Side-chain changes in an antibody Fv directed at CyaY

The target was the iron-sulfur cluster assembly protein CyaY from Serratia proteamaculans: MNDSEFHQLADQLMLNIEETLDDFDGDADIDYETNGGVMTLSFENGTKIVINRQEPLHQVWLATKTGGYHFNYRDGVWLCDRSDRAFYPLLSEAASAQAGEEVKFA

The starting binder was an antibody Fv: VH: QVQLVQSGAEVKKPGSSVKVSCKASGYTSRNNSIHWVRQAPGQGLEWMGIIDIDEDLTYYNQRFKGRVTITADESTSTAYMELSSLRSEDTAVYYCARADLELDALLYWGQGTLVTVSS VL: DIVMTQTPLSLSVTPGQPASISCRSSQSMDELLQWLGFHWYLQKPGQSPQLLIYKTSNRASGVPDRFSGSGSGTDFTLKISRVEAEDVGVYYCMQGYTVQVTFGQGTKLEIK

Structure prediction before any mutation:
């Protein structure tokens, strides 16, 4: 994967998150803000989720209340570099826990 | 558990190159990344670069200005760091290191390889 | 490059007394990223570095509870509540919240 392909895939990942949150019809108030390749989700309980692009390694980094993760894009999926965890299920799990209701990303 | 075993000490002349090996065992991560860090005598730790073996990507500290090359051989689980155009200031112990899966910190360190550059 | 500045660079401590080492990052990032990517290492004489504190405040396996870490903003602190002879060595902070890892200059701890 070259730098241009990574940039395009990472842009799609960020856009998908934004669209999911824009379309979210639940009761929880989830704000998001993107600045300089860093997206921050803010939850009512004062916790955050941070998604950060790491262009030199073609990775997306995710920080949640419970931990930090690094993801590589492989065969159509963002996979954690140190486990078998996929990005969207993990983000869904963390966001649901921090929001107090189901928030699903795909 | 993860173990990192490095090649032995080397004595080199200025202007030559050195290639240090780092053999990993006990690897269980899908991503096999190796860091290289050096330490001149009496000095602090200086990060040199990283290789992500699965993605075939490298990233270097610009202070080496293209003198460092990091490579890997997946079949032998061995990473290599080559430093070219050696100077006396390159006399140092060279370490390889790998992060732990859960800690996301450099938990596993090789024993170090002393490279001495002298005329 | 993110510069990590340690103070003091050298520390001489009477056994049983507390010690404190500070580390400051030259750049601000999201506090969660900084917290999760900040670590402390101890290099004992003649040894490779060993992980001491990970993710700002978590002790690595086998590290005594007299060691503690904390942080606020770009400022991080390692504390030793009661220094012992085995604590001699050089302490390094490290940031790993960017691809280019940087270490502090090191703090040499000696017994007075």

The site covered a stretch of β-sheet, including Val50, Ala63 and Asn72, and two loops, one carrying Pro56 and Leu57 and the other the charged Asp81, Arg82 and Asp84. Target residues have no prefix here, while binder residues are marked H: or L: for the heavy or light chain and numbered sequentially along each. All structures and effects on binding were computed, not measured, and may be mistaken.

The first mutant was H:E55R, in CDR-H2, where the glutamate lay against Asn72 and formed a salt bridge with Arg74. It came out far ahead of the starting design in the prediction and was carried forward. The arginine gave up the salt bridge but stayed against Asn72, hydrogen bonding to it and to the backbone of Leu57. Its reach and hydrogen-bond donors probably suited this spot better than an acid did.

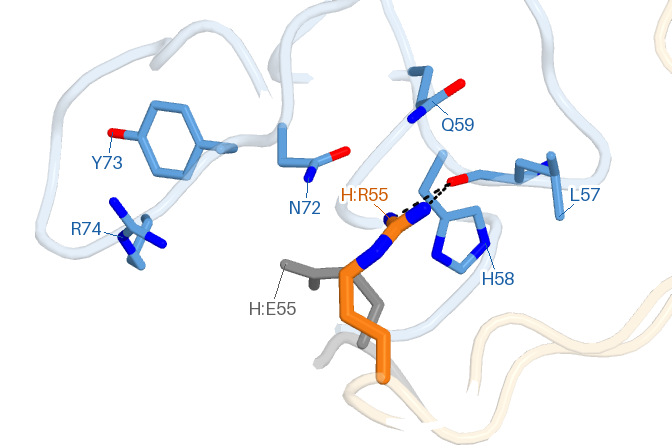
H:E55R near Leu57, Asn72 and Arg74, with the old side chain in gray, the new one in orange and target residues in blue. Only one of the repeated predictions is pictured each time, with dashes for its possible hydrogen bonds; the description keeps to bonds found in a majority of the models.

H:I50Y replaced a CDR-H2 isoleucine that rested on Leu57. The prediction put it far behind the best design so far. Although the tyrosine hydrogen bonded to the backbone of Pro56 and Leu57, H:Arg30 lost its hold on Arg82 and Asp84. Accommodating the ring at one loop may have pulled the binder off the other.

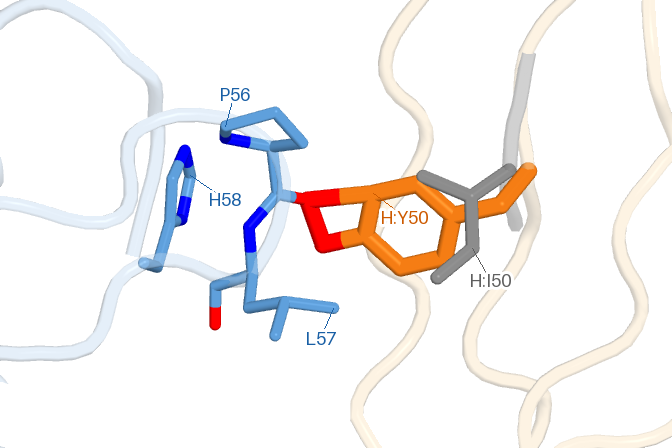
H:I50Y beside Pro56, Leu57 and His58, with the old binder laid onto the new pose.

H:R55E + H:L101P removed the arginine bonded to Leu57 and Asn72, along with a CDR-H3 leucine that touched Asp81 and Arg82 and bonded to the latter through its backbone. This mutant fell far behind, and no reliable binding position was predicted. The reversal presumably cost the earlier gain, and proline, which lacks a backbone NH, may have added to the damage.

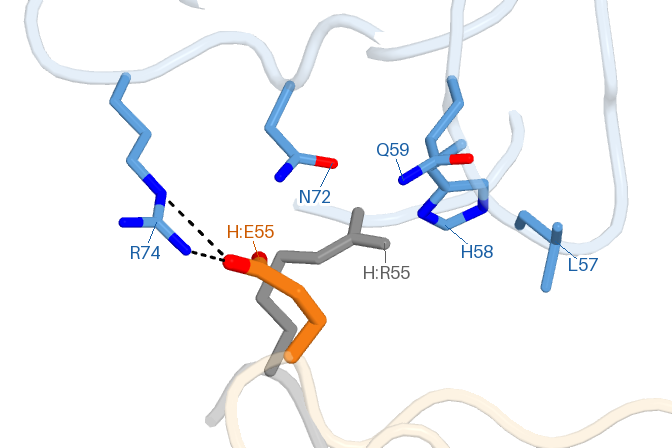
H:R55E with Leu57, Asn72 and Arg74 of the target.

In L:L32H + L:V99I, the CDR-L1 leucine had lain against Ala63 and Thr64, and the CDR-L3 valine against Gln54, Pro56 and Leu57. The pair came out far behind in the prediction. The binder shifted, the histidine found no lasting partner, and the isoleucine kept only Pro56 and Leu57. Either change could have disturbed the fit.

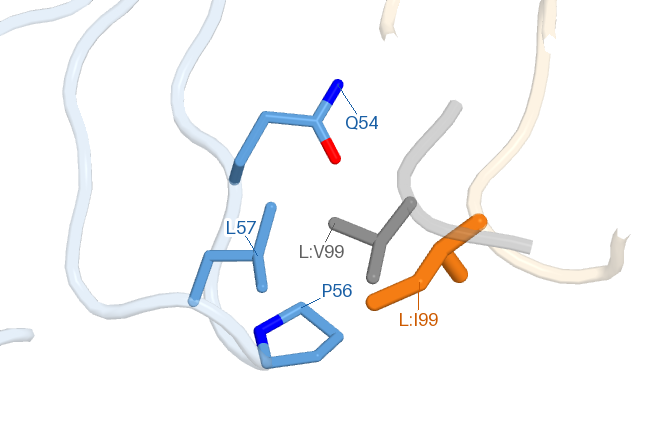
L:V99I beside Gln54, Pro56 and Leu57.

H:R55D put a short acid in place of the arginine that reached Leu57 and Asn72. Its predicted standing was far behind the best design so far. Like the original glutamate, the aspartate paired with Arg74 and made none of the arginine's hydrogen bonds, suggesting that this salt bridge was a poor substitute for them.

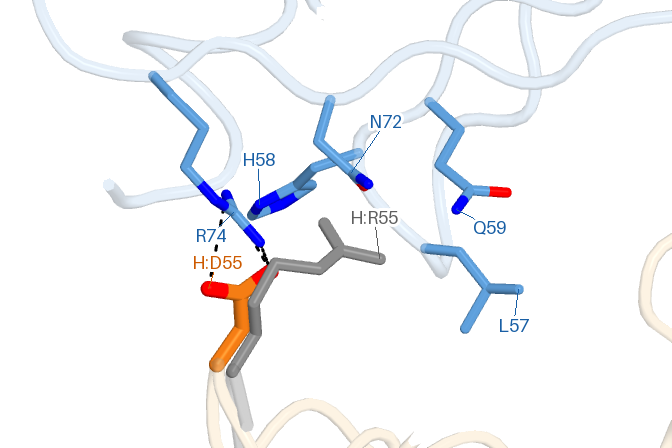
H:R55D among Leu57, Asn72 and Arg74.

L:L32N exchanged the leucine on Ala63 and Thr64 for a small amide. It came out about level in the prediction and was not kept. The asparagine hydrogen bonded to the backbone of Lys48 and Ala63, which perhaps offset the lost nonpolar contact.

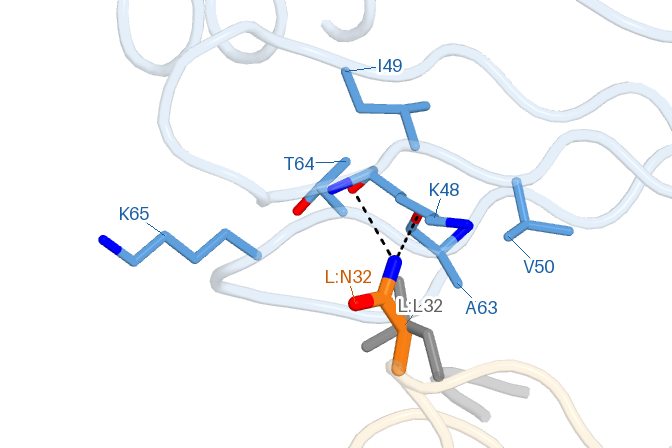
L:L32N with Lys48, Ala63 and Thr64.

H:R55L + L:M29I replaced the arginine at Leu57 and Asn72 and a CDR-L1 methionine that had no persistent target contact. The prediction left this mutant far behind, without a dependable placement on the target. Leucine's inability to form side-chain hydrogen bonds was a plausible cause, although the two changes were not separated.

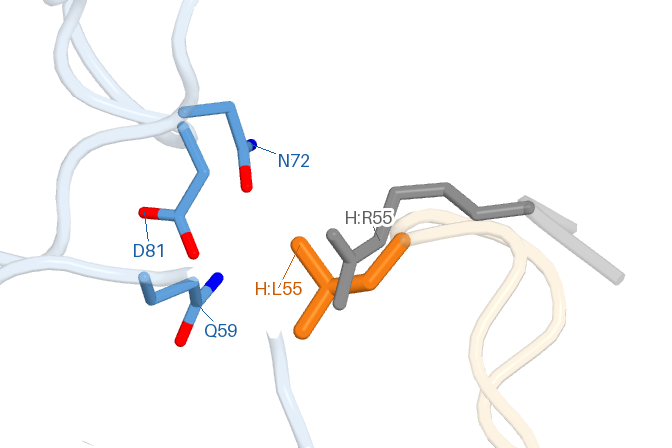
H:R55L near Gln59, Asn72 and Asp81, with the old binder superposed on the new pose.

H:L101K introduced a positive charge where the leucine met Asp81 and Arg82. It came out behind in the prediction. The lysine only grazed Arg82, and H:Arg30 also lost contact with that residue. Leucine probably lay more comfortably along the hydrocarbon part of Arg82 than a like-charged side chain could.

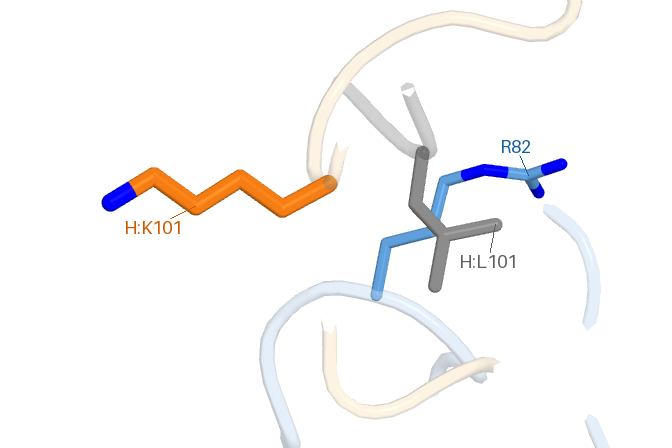
H:L101K beside Arg82, with the old binder overlaid on the new pose.

H:R30T shortened a CDR-H1 arginine that bonded to the Arg82 backbone and formed a salt bridge with Asp84. The predicted result was roughly a tie, and the arginine stayed. Threonine bonded to the Asp81 backbone instead, while H:Glu102 settled against Arg82, so the Asp84 salt bridge appeared replaceable.

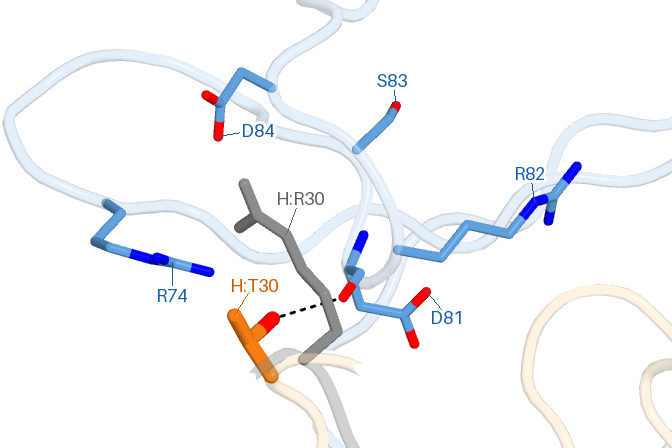
H:R30T with Asp81, Arg82 and Asp84.

L:L33I altered the branching of a CDR-L1 leucine in contact with Val50. It edged slightly ahead in the prediction and became the best design so far. The isoleucine still touched Val50, and H:Glu102 gained contact with Arg82 elsewhere. The local contacts did not explain the small gain.

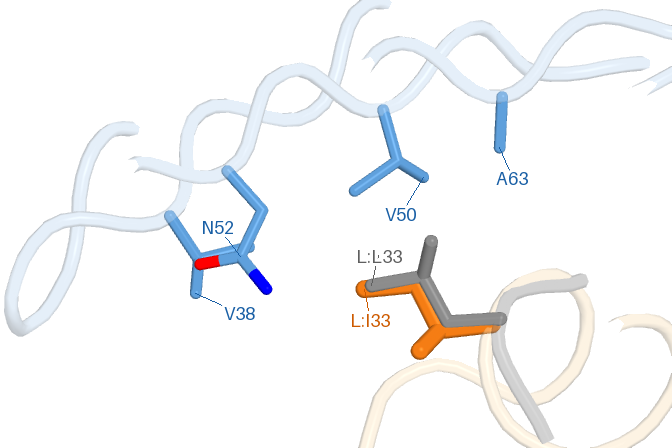
L:L33I among Val38, Val50, Asn52 and Ala63.

H:S33R + L:G96S changed a CDR-H1 serine with no regular partner and a CDR-L3 glycine that brushed Trp61. The mutant came out slightly ahead in the prediction, and both changes were carried forward. H:Arg33 formed a salt bridge with Asp81, L:Ser96 still only brushed Trp61, and H:Arg55 added a hydrogen bond to the His58 backbone. The new charge pair may have helped, but neither change was tested alone.

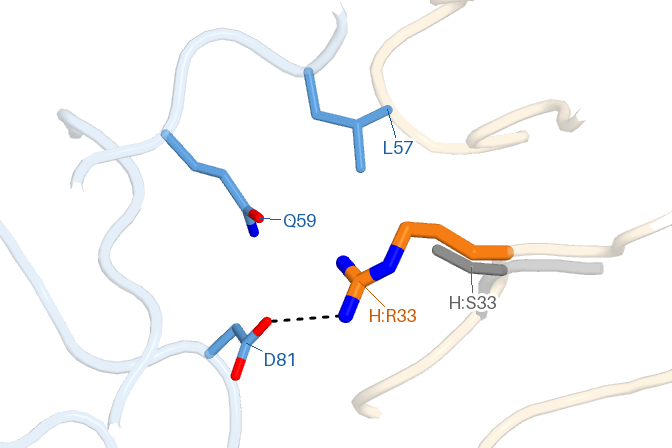
H:S33R with Leu57, Gln59 and Asp81.

H:R33D + L:I33L reversed the charge facing Asp81 and returned the isoleucine on Val50 to leucine. In the prediction it finished behind the best design so far. The aspartate made no stable contact, while the leucine touched Val50 and Asn52. Repulsion from Asp81 was a likely contributor, though its share could not be separated.

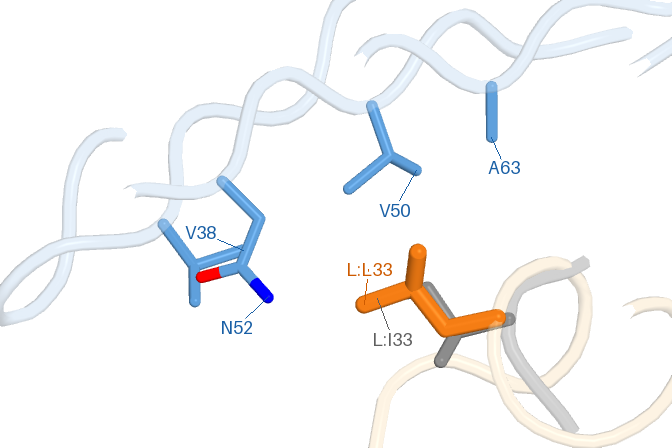
L:I33L beside Val50 and Asn52.

H:R30K kept the positive charge of the arginine that engaged Arg82 and Asp84. It ran about even in the prediction and was not adopted. Lysine preserved the Asp84 salt bridge but let go of Arg82, a loss perhaps balanced by new contacts between H:Asn31 and Asp81.

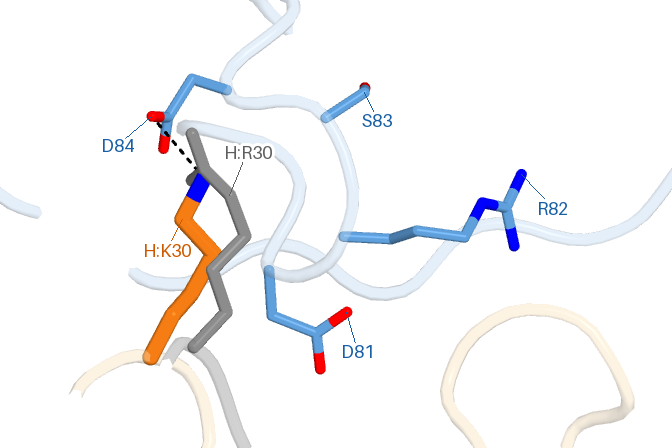
H:R30K along target residues Asp81 to Asp84.

H:R33D + H:R55D turned two arginines into acids, the first having paired with Asp81 and the second having bonded to Leu57, His58 and Asn72. The prediction placed this mutant far behind. H:Asp33 found no steady partner, and H:Asp55 again turned to Arg74. The result was consistent with the large loss from H:R55D alone.

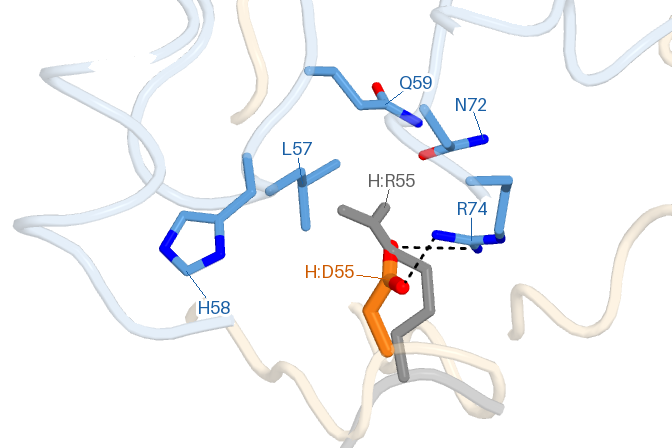
H:R55D with Leu57, His58, Asn72 and Arg74.

H:R55Y set an aromatic ring where the arginine bonded to Leu57, His58 and Asn72. It trailed far behind in the prediction. The tyrosine lay against Asn72 and Arg74 without those hydrogen bonds, and the binder moved on the target. Bulk alone apparently could not stand in for the guanidinium group.

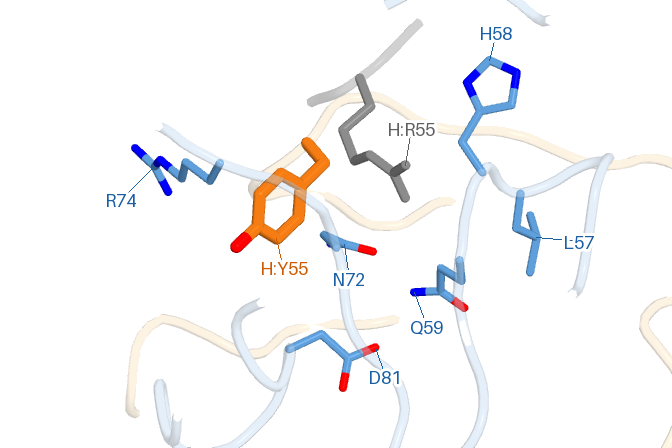
H:R55Y near Leu57, His58, Asn72 and Arg74.

H:D104S replaced a CDR-H3 aspartate that by then only skimmed His70. The prediction showed little difference, and the aspartate was retained. Serine made no lasting contact, suggesting that this position contributed little in either form.

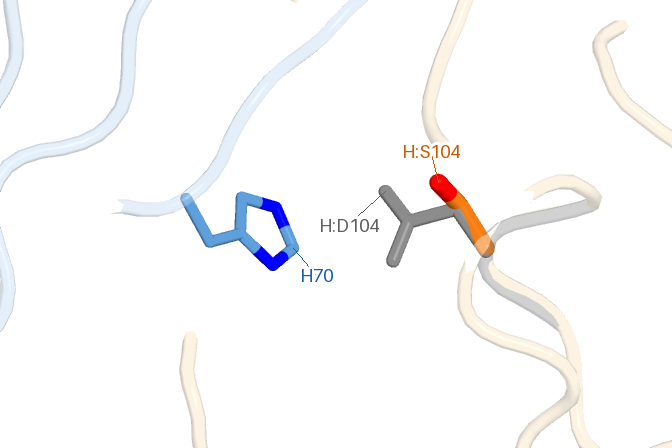
H:D104S beside His70.

H:R30K + L:V99I changed the arginine at Arg82 and Asp84 together with the valine against Gln54, Pro56 and Leu57. The pair came out behind in the prediction. Lysine kept the Asp84 salt bridge, isoleucine traded packing against Gln54 for a backbone hydrogen bond to it, and H:Arg55 lost its bonds to His58 and Asn72. Since H:R30K alone had been neutral, the larger side chain of L:Ile99 was the likelier cause.

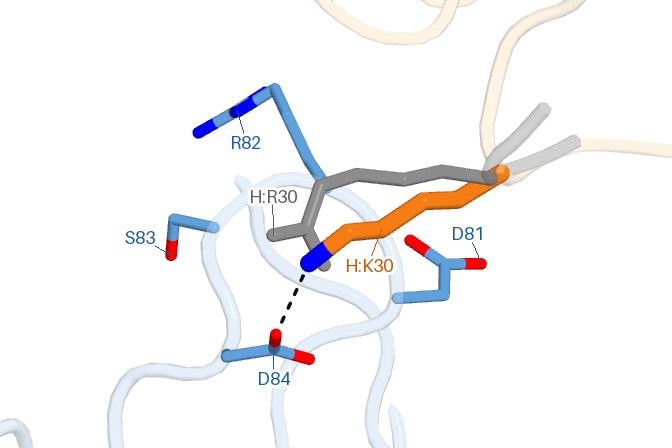
H:R30K with Arg82 and Asp84.

H:L101Q + H:E102Q placed amides at neighbouring CDR-H3 positions, where the leucine had touched Asp81 and Arg82 and the glutamate had rested on Arg82. This mutant dropped far behind in the prediction. H:Gln101 held Arg82 only by a backbone hydrogen bond, and H:Gln102 scarcely reached it. Losing nonpolar surface and a complementary charge together probably loosened the fit around Arg82.

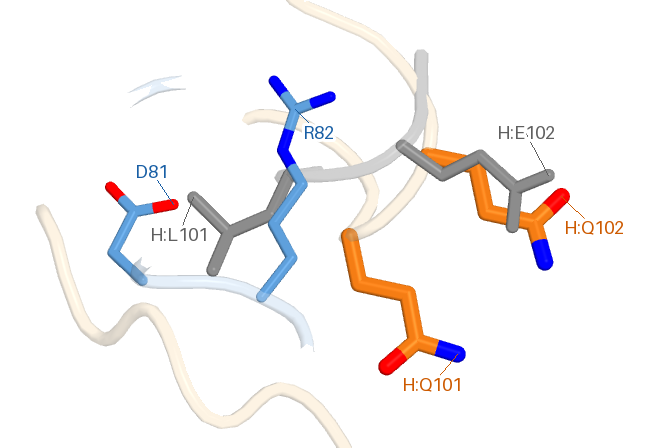
H:L101Q + H:E102Q beside Asp81 and Arg82.

L:T98F enlarged a CDR-L3 threonine in light contact with Gln54 and Trp61. It came out behind the best design so far in the prediction. The ring made only glancing contact with those residues and Asn52, while L:Asp30 lost its salt bridge with Lys48. The added bulk seemingly found no pocket to fill.

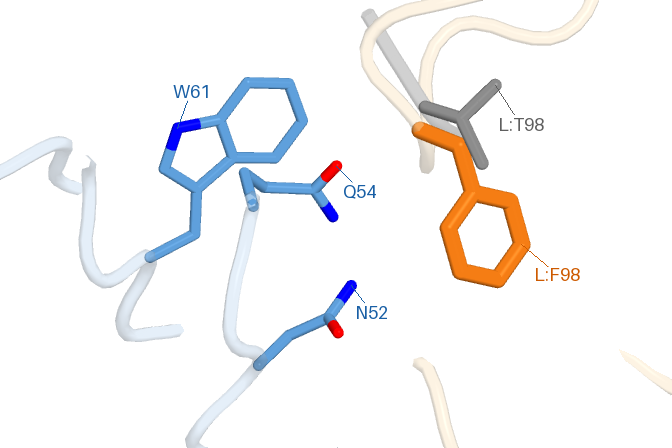
L:T98F among Asn52, Gln54 and Trp61.

The best design overall carried H:S33R + H:E55R + L:L33I + L:G96S and came out far ahead of the start in the prediction, with a confidently modelled interface. Its sequence was: VH: QVQLVQSGAEVKKPGSSVKVSCKASGYTSRNNRIHWVRQAPGQGLEWMGIIDIDRDLTYYNQRFKGRVTITADESTSTAYMELSSLRSEDTAVYYCARADLELDALLYWGQGTLVTVSS VL: DIVMTQTPLSLSVTPGQPASISCRSSQSMDELIQWLGFHWYLQKPGQSPQLLIYKTSNRASGVPDRFSGSGSGTDFTLKISRVEAEDVGVYYCMQSYTVQVTFGQGTKLEIK

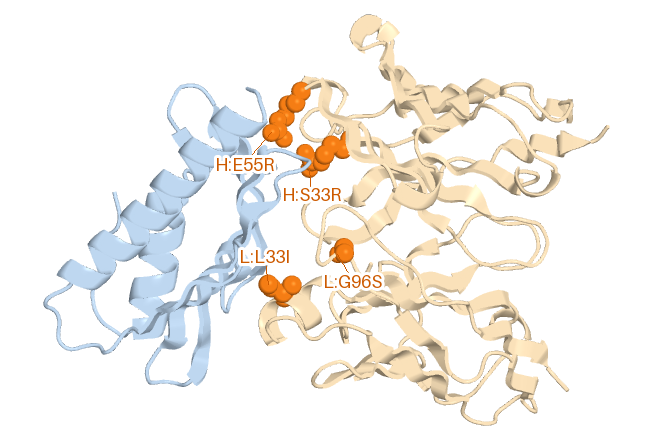
The final complex, with the target in pale blue, the binder in pale orange and side chains that differ from the start as orange spheres.

Against this target, the predictions favored above all an arginine at H:55, long enough to hydrogen bond to Asn72 and the backbone of Leu57 and His58. At the charged loop they favored H:Leu101 and H:Glu102 against Arg82 and, more tentatively, H:Arg33 opposite Asp81. Nonpolar contacts carried much of the remainder, with H:Leu57, H:Tyr59 and a compact L:Val99 around Pro56 and Leu57, an aliphatic residue at L:33 on Val50, isoleucine by a slight margin, and L:Leu36 on Ala63. There was room for threonine or lysine at H:30, asparagine at L:32 and serine at H:104.

The predictions disfavored acids at H:55, despite the nearby Arg74, as well as tyrosine there, lysine at H:101, paired glutamines at H:101 and H:102, and the larger side chains tried at H:50, L:98 and probably L:99. A new local contact was often no predicted advantage when established contacts elsewhere were lost with it.